# Substitutions in a minibinder for ribosomal protein bL21

The target is bacterial large ribosomal subunit protein bL21.

Target sequence: MYAVLKTGGKQYKVAEGDVIQVEKVEGNVGDTVTLDQVLLVGADEDIQVGSPLVSGSAVTAEIVEQFKDKKILVFKKRRRKNYRRKNGHRQMVTRLKITGISK

Starting binder: SYHEFLVDFYIRFLDALDDDEDYEERTRAFSVVIKEALKGDKRGIRRAIRLLRRMEDRMSEDLREIIRELIRFLERQLQ

The predicted pose of the binder on its target:
Amino acid sequence: MYAVLKTGGKQYKVAEGDVIQVEKVEGNVGDTVTLDQVLLVGADEDIQVGSPLVSGSAVTAEIVEQFKDKKILVFKKRRRKNYRRKNGHRQMVTRLKITGISK
Amino acid sequence: SYHEFLVDFYIRFLDALDDDEDYEERTRAFSVVIKEALKGDKRGIRRAIRLLRRMEDRMSEDLREIIRELIRFLERQLQ
Repeated sequence: MYAVLKTGGKQYKVAEGDVIQVEKVEGNVGDTVTLDQVLLVGADEDIQVGSPLVSGSAVTAEIVEQFKDKKILVFKKRRRKNYRRKNGHRQMVTRLKITGISK
Repeated sequence: SYHEFLVDFYIRFLDALDDDEDYEERTRAFSVVIKEALKGDKRGIRRAIRLLRRMEDRMSEDLREIIRELIRFLERQLQ
């Protein structure tokens, strides 16, 4: 079973036990968070696509780390549309362990 | 597999989509395409292709390429 979730303006395909890095989610290490922006839930051939969100679906995750991402010196890379988050002057990231997918 | 390719196309489209005023409408429109294609029958695939062609004109070049690639993929499924 897997889900596609949206957080921090990005999409992640996740299954239980996966570890992902997302834009900062408030909380302390060890806290459980609920990610309710679920776009799709799949189990083998049974795929449920939302319109755009799957109603009543959520992904639970545990915060395993809160840290700053390393700065990258980028002269020749440009962000299109300046789509960075409003808080982007410090790139805070949250490492989440996916603990469950509810549909 | 067919279903896995469709999910990958959906993720690719969402990743290429700007978070602007059209985001919700375009995401909803593409979700309908994916739902029709996931039915797996020829009628659903033809409807998905028709919807994709209507979307193409108002998309950025990056999004249009994803749409065209998906159309080609779906057309091969009708063969």

All structures and outcomes here are computer predictions, untested by experiment.

## Step 1: Y23F

Does Y23F tighten or loosen the modelled complex?

Prediction: Neither, so the starting design remains the current lead. On the binder's second helix, phenylalanine still rests against target K6 but lacks the hydroxyl that hydrogen-bonds to it. That bond seems dispensable, though a new contact between binder E24 and target P52 may compensate.

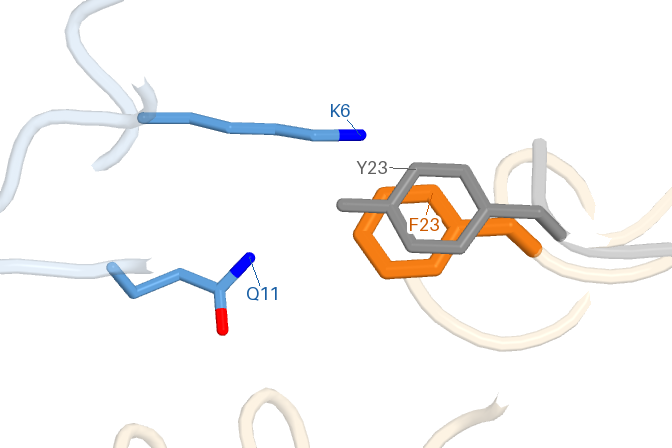
Y23F beside target K6 and Q11, with the old side chain gray, the new one orange and target residues blue. The close-ups each come from a single predicted structure, whose polar contacts are dashed; the description keeps to bonds found in a majority of the models.

## Step 2: V7N/Y23D

Quick question: does V7N/Y23D improve binding?

Prediction: No, it binds far worse, and the model cannot place it reliably. In the current lead, first-helix V7 meets target L40, and Y23 meets target K6. Small polar replacements probably cover these side chains poorly, though either substitution could be responsible.

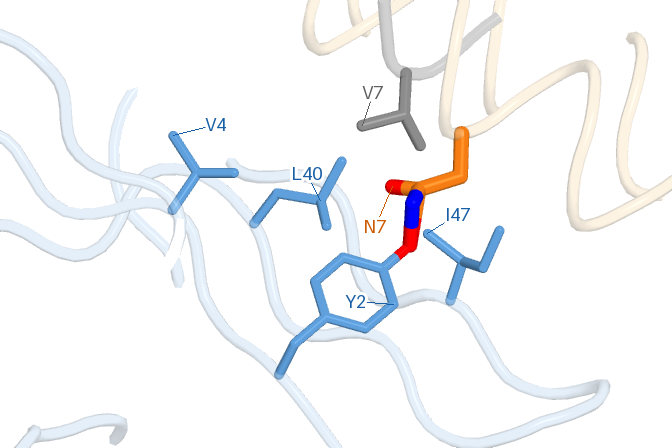
V7N among target Y2, V4, L40 and I47.

## Step 3: D18Y/K35F

Would D18Y/K35F help or hurt the interaction?

Prediction: Hurt, badly. In the binder's loop, Y18 gains a contact with target K10. On the second helix, however, F35 gives up lysine's packing against target V49 and its hydrogen bond to S51, losses that may outweigh the gain.

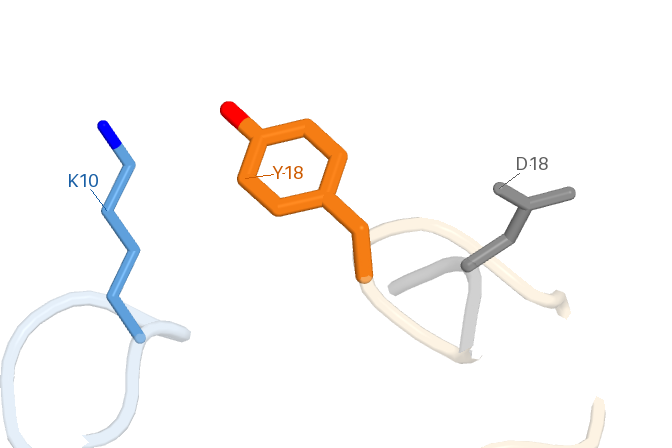
D18Y near target K10, with the old binder laid onto the new pose.

## Step 4: H3K/I11M

How does H3K/I11M rate for binding?

Prediction: Beneficial, most likely, and this becomes the current lead. On the first helix, K3 keeps histidine's contact with target I47 and adds a hydrogen bond to the E45 backbone. M11 retains target V4 and K13 while also reaching Q11. Longer, flexible side chains may explain the gain, which comes although binder Y23 loses its bond to target K6.

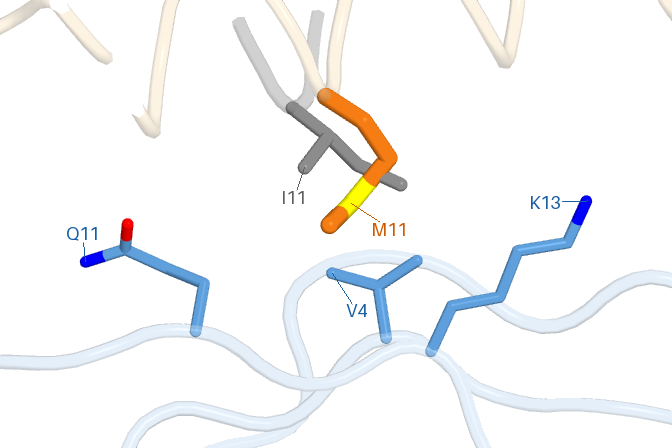
I11M against target V4, Q11 and K13.

## Step 5: Y23F

On this new background, does Y23F tighten or loosen the complex?

Prediction: Neither, and Y23 stays. Its hydroxyl now bonds to target Q11. Phenylalanine loses that bond but preserves packing against target K6, again suggesting that the hydroxyl adds little.

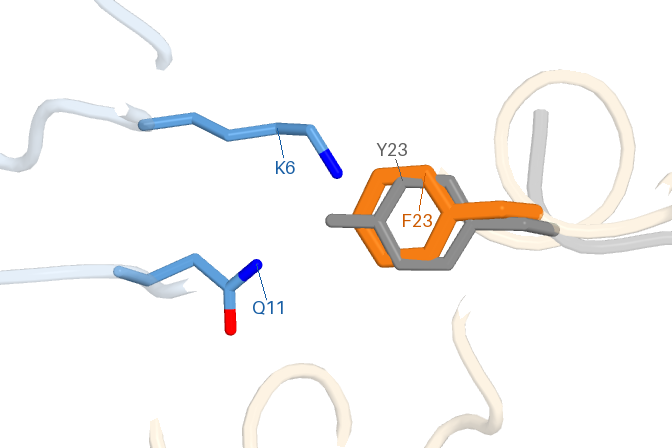
Y23F beside target K6 and Q11.

## Step 6: S31E/I34Y

Does S31E/I34Y make the binder hold on better?

Prediction: No, it binds far worse, with no dependable docked arrangement. In the current lead's second helix, S31 hydrogen-bonds to the backbone of target G50, and I34 grazes target V49. Both replacements are larger, so crowding is a plausible cause.

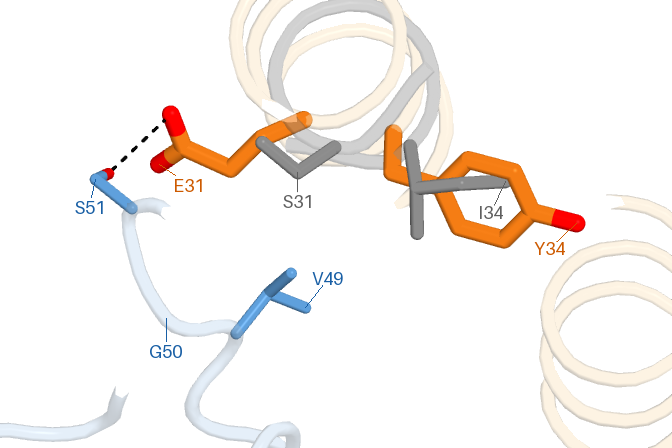
S31E/I34Y by target V49, G50 and S51.

## Step 7: L14M/D19G

Would L14M/D19G help or hurt?

Prediction: Hurt. First-helix M14 meets target Q11 as leucine does, while G19 loses only a glancing contact with target G9. The contacts explain little, though glycine might make the binder's loop too flexible.

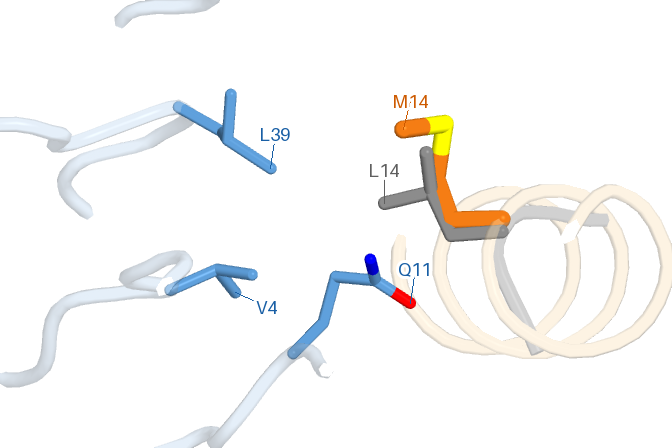
L14M near target V4, Q11 and L39.

## Step 8: K3H/D15K

How does K3H/D15K rate?

Prediction: Neutral, most likely, and neither is kept. H3 lies against target E45 and I47 without lysine's backbone hydrogen bond. Further along the helix, K15 turns a faint contact with target Q11 into a bond to its backbone, perhaps an even trade.

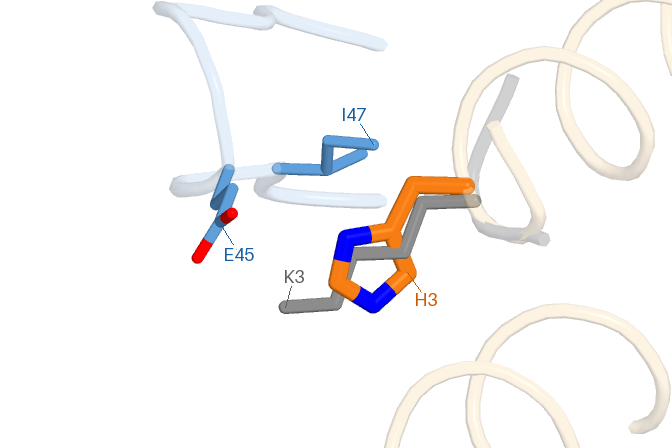
K3H beside target E45 and I47.

## Step 9: D8N/L38F

In the model, does D8N/L38F tighten or loosen the complex?

Prediction: It loosens it greatly. First-helix N8 loses a marginal contact with target K13. Second-helix F38 meets target I47 as leucine does, but binder K3 and V7 both lose that residue, and K3 loses its bond to target E45. The bulky ring may displace its neighbors.

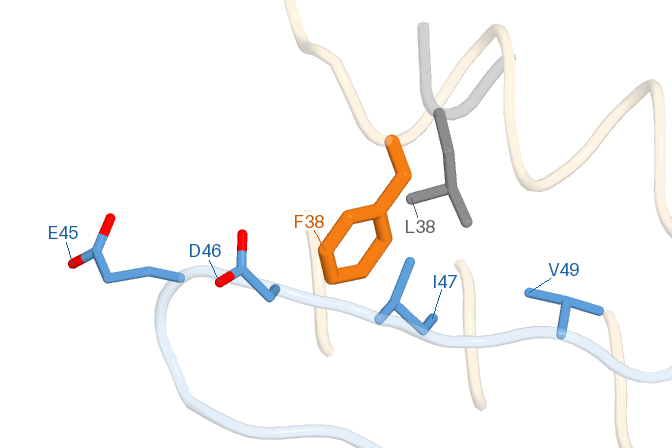
L38F near target E45, D46, I47 and V49.

## Step 10: D18Q

Quick question: does D18Q improve binding?

Prediction: No, binding stays about the same. Neither side chain at this binder loop position steadily touches the target, so removing the charge probably matters little.

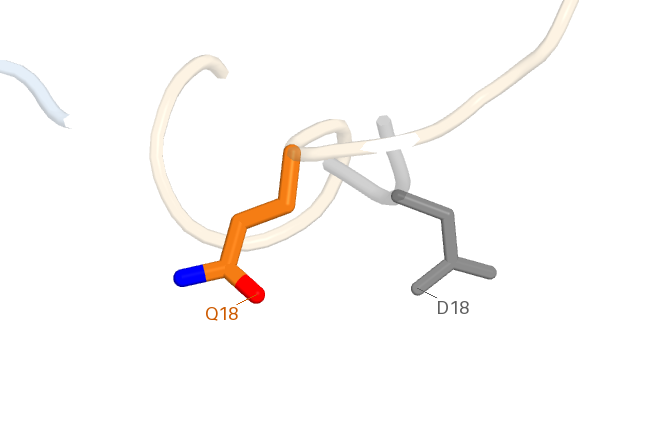
D18Q, with no target residue close enough to draw.

## Step 11: K3M/L38F

Would K3M/L38F help or hurt the interaction?

Prediction: Hurt, severely. F38 reaches target L40 as well as I47, but M3 abandons target E45 and I47. Binder V7 also loses target I47, and binder Y23 loses target K6 and Q11. Two large setbacks now share L38F, making it a suspect, although neither isolates it.

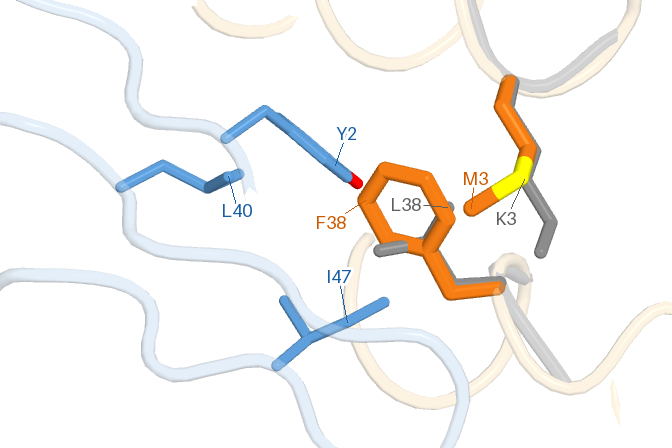
K3M/L38F near target Y2, L40 and I47, with the old binder laid onto the new pose.

## Step 12: F5E

How does F5E rate for binding?

Prediction: Neutral, most likely, and F5 stays. Trading a ring for an acid is drastic chemistry, but this first-helix position has no lasting target contact either way.

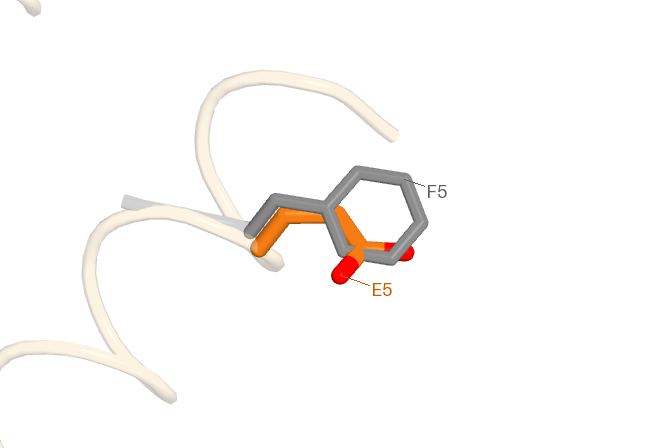
F5E, with no target residue within drawing range.

## Step 13: Y10R/L14R

Does Y10R/L14R tighten or loosen the complex?

Prediction: It loosens it sharply, leaving the binder's placement uncertain. In the current lead, Y10 covers L40 and V49 on the target's strands, while L14 meets target Q11. Two positive charges probably suit this largely nonpolar patch poorly.

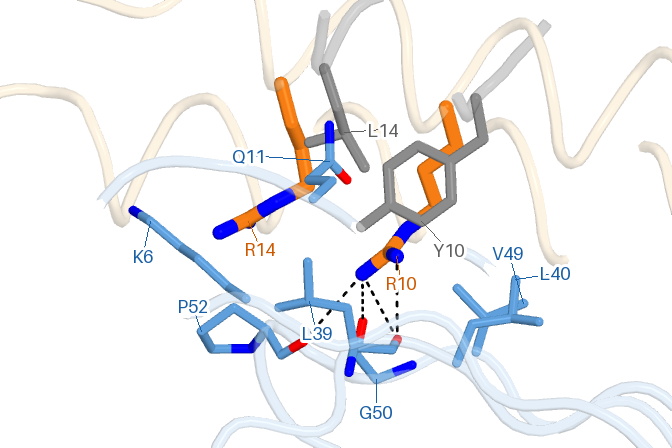
Y10R/L14R among target residues including Q11, L39, L40 and V49.

## Step 14: L14F

Does L14F make the binder bind better?

Prediction: No, it binds far worse. Phenylalanine keeps target Q11 and adds L39 and P52, but binder V7 and Y23 lose their packing against target I47 and K6, respectively. The ring may gain local contacts at the expense of the wider fit.

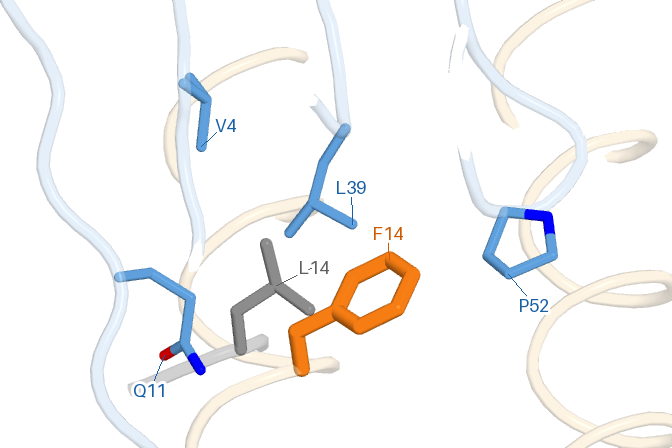
L14F among target V4, Q11, L39 and P52.

## Step 15: I34T

Would I34T help or hurt?

Prediction: Hurt. Both side chains merely brush target V49, and binder Y23 gains packing against target Q11, so the contacts do not explain the decline. Polar threonine might support the binder's own core less well.

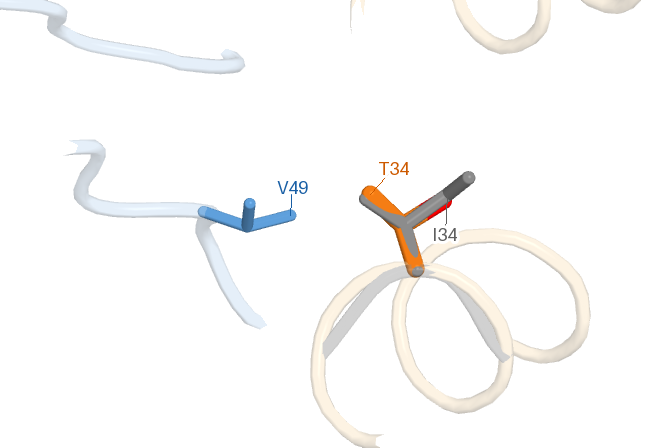
I34T beside target V49.

## Step 16: Y10I

How does Y10I rate?

Prediction: Very harmful, most likely. Isoleucine still touches target L40 and V49, but the binder shifts: its V7 loses target I47, and its M11 and L14 lose target Q11. Hydrophobicity alone seems insufficient here, and tyrosine's shape may seat the first helix.

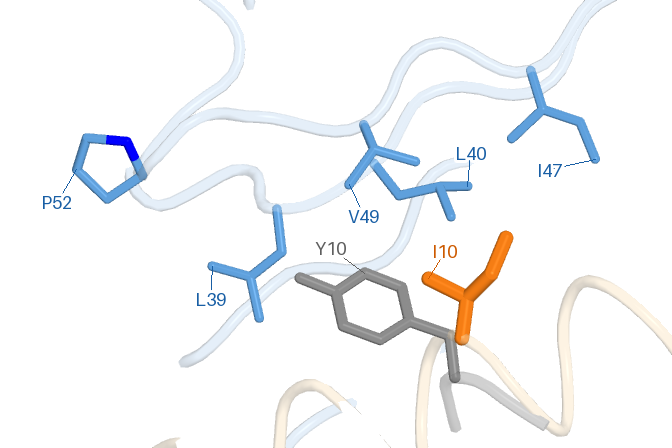
Y10I near target L39, L40, I47, V49 and P52.

## Step 17: T27V

Does T27V tighten or loosen the modelled complex?

Prediction: It tightens it, and joins H3K/I11M in the current lead. Both side chains sit on the second helix against P52 in a target loop, but replacing a hydroxyl with a methyl probably suits proline's nonpolar ring. Elsewhere, binder K3 gains a salt bridge to target E45, and binder Y10 settles against target L39 and hydrogen-bonds to its backbone.

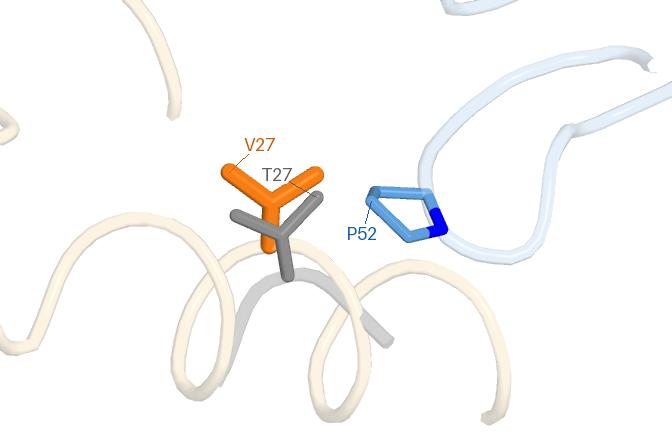
T27V against target P52.

## Step 18: K3S/I34V

Quick question: does K3S/I34V improve binding?

Prediction: No, binding stays about the same, and the current lead stands. S3 hydrogen-bonds to target E45 without lysine's salt bridge or packing, while V34 skims target V49 as isoleucine does. Lysine therefore seems replaceable, at least in this pairing.

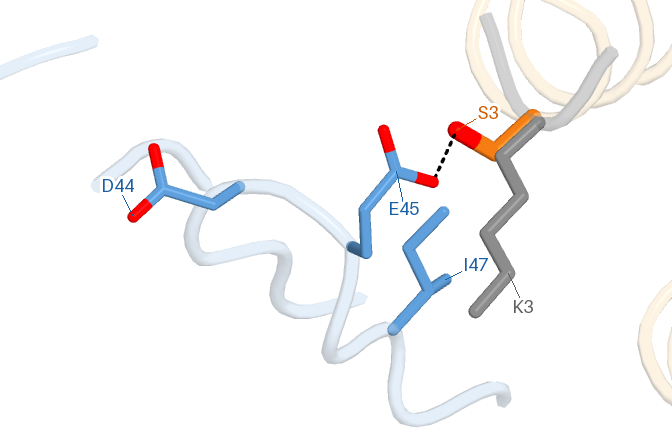
K3S near target D44, E45 and I47.

## The resulting design: H3K/I11M/T27V

The best design carries H3K/I11M/T27V and is predicted to bind far better than the start, with a confidently modelled interface.

Final binder: SYKEFLVDFYMRFLDALDDDEDYEERVRAFSVVIKEALKGDKRGIRRAIRLLRRMEDRMSEDLREIIRELIRFLERQLQ

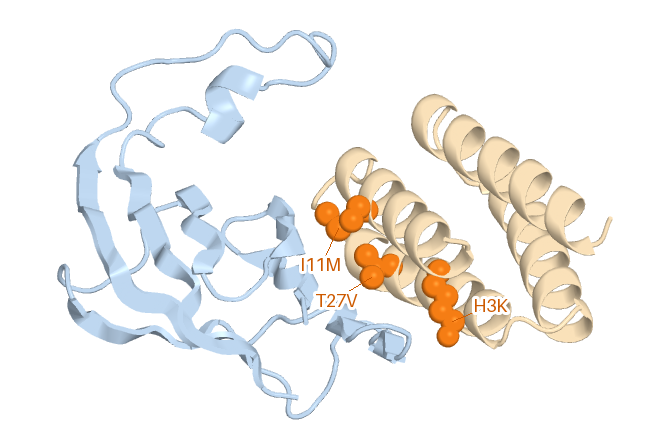
The final complex, with the target pale blue, the binder pale orange and the H3K/I11M/T27V side chains as orange spheres.

## What this target wants from a binder

The predictions favor closely fitted, largely nonpolar packing against the target's strands. On the binder's first helix, that means compact V7 against target Y2 and I47, aromatic Y10 over target L39, L40 and V49, flexible M11 against target V4 and K13, and medium-sized L14 against target Q11 and L39. Position 3 accepts several polar side chains that reach target E45.

On the second helix, they favor a ring at position 23 against target K6, valine at 27 against target P52, and leucine at 38 against target I47. Small S31 and long K35 supply hydrogen bonds to target G50 and S51, while position 34 appears to prefer isoleucine or valine.

The predictions argue against enlarging binder L14 to phenylalanine, replacing the Y10 ring or making I34 polar. Paired substitutions also caution against extra bulk at binder positions 31, 34 and 38, phenylalanine at 35, and small polar residues at 7 and 23. A new contact appears worthwhile only when the rest of the interface stays seated.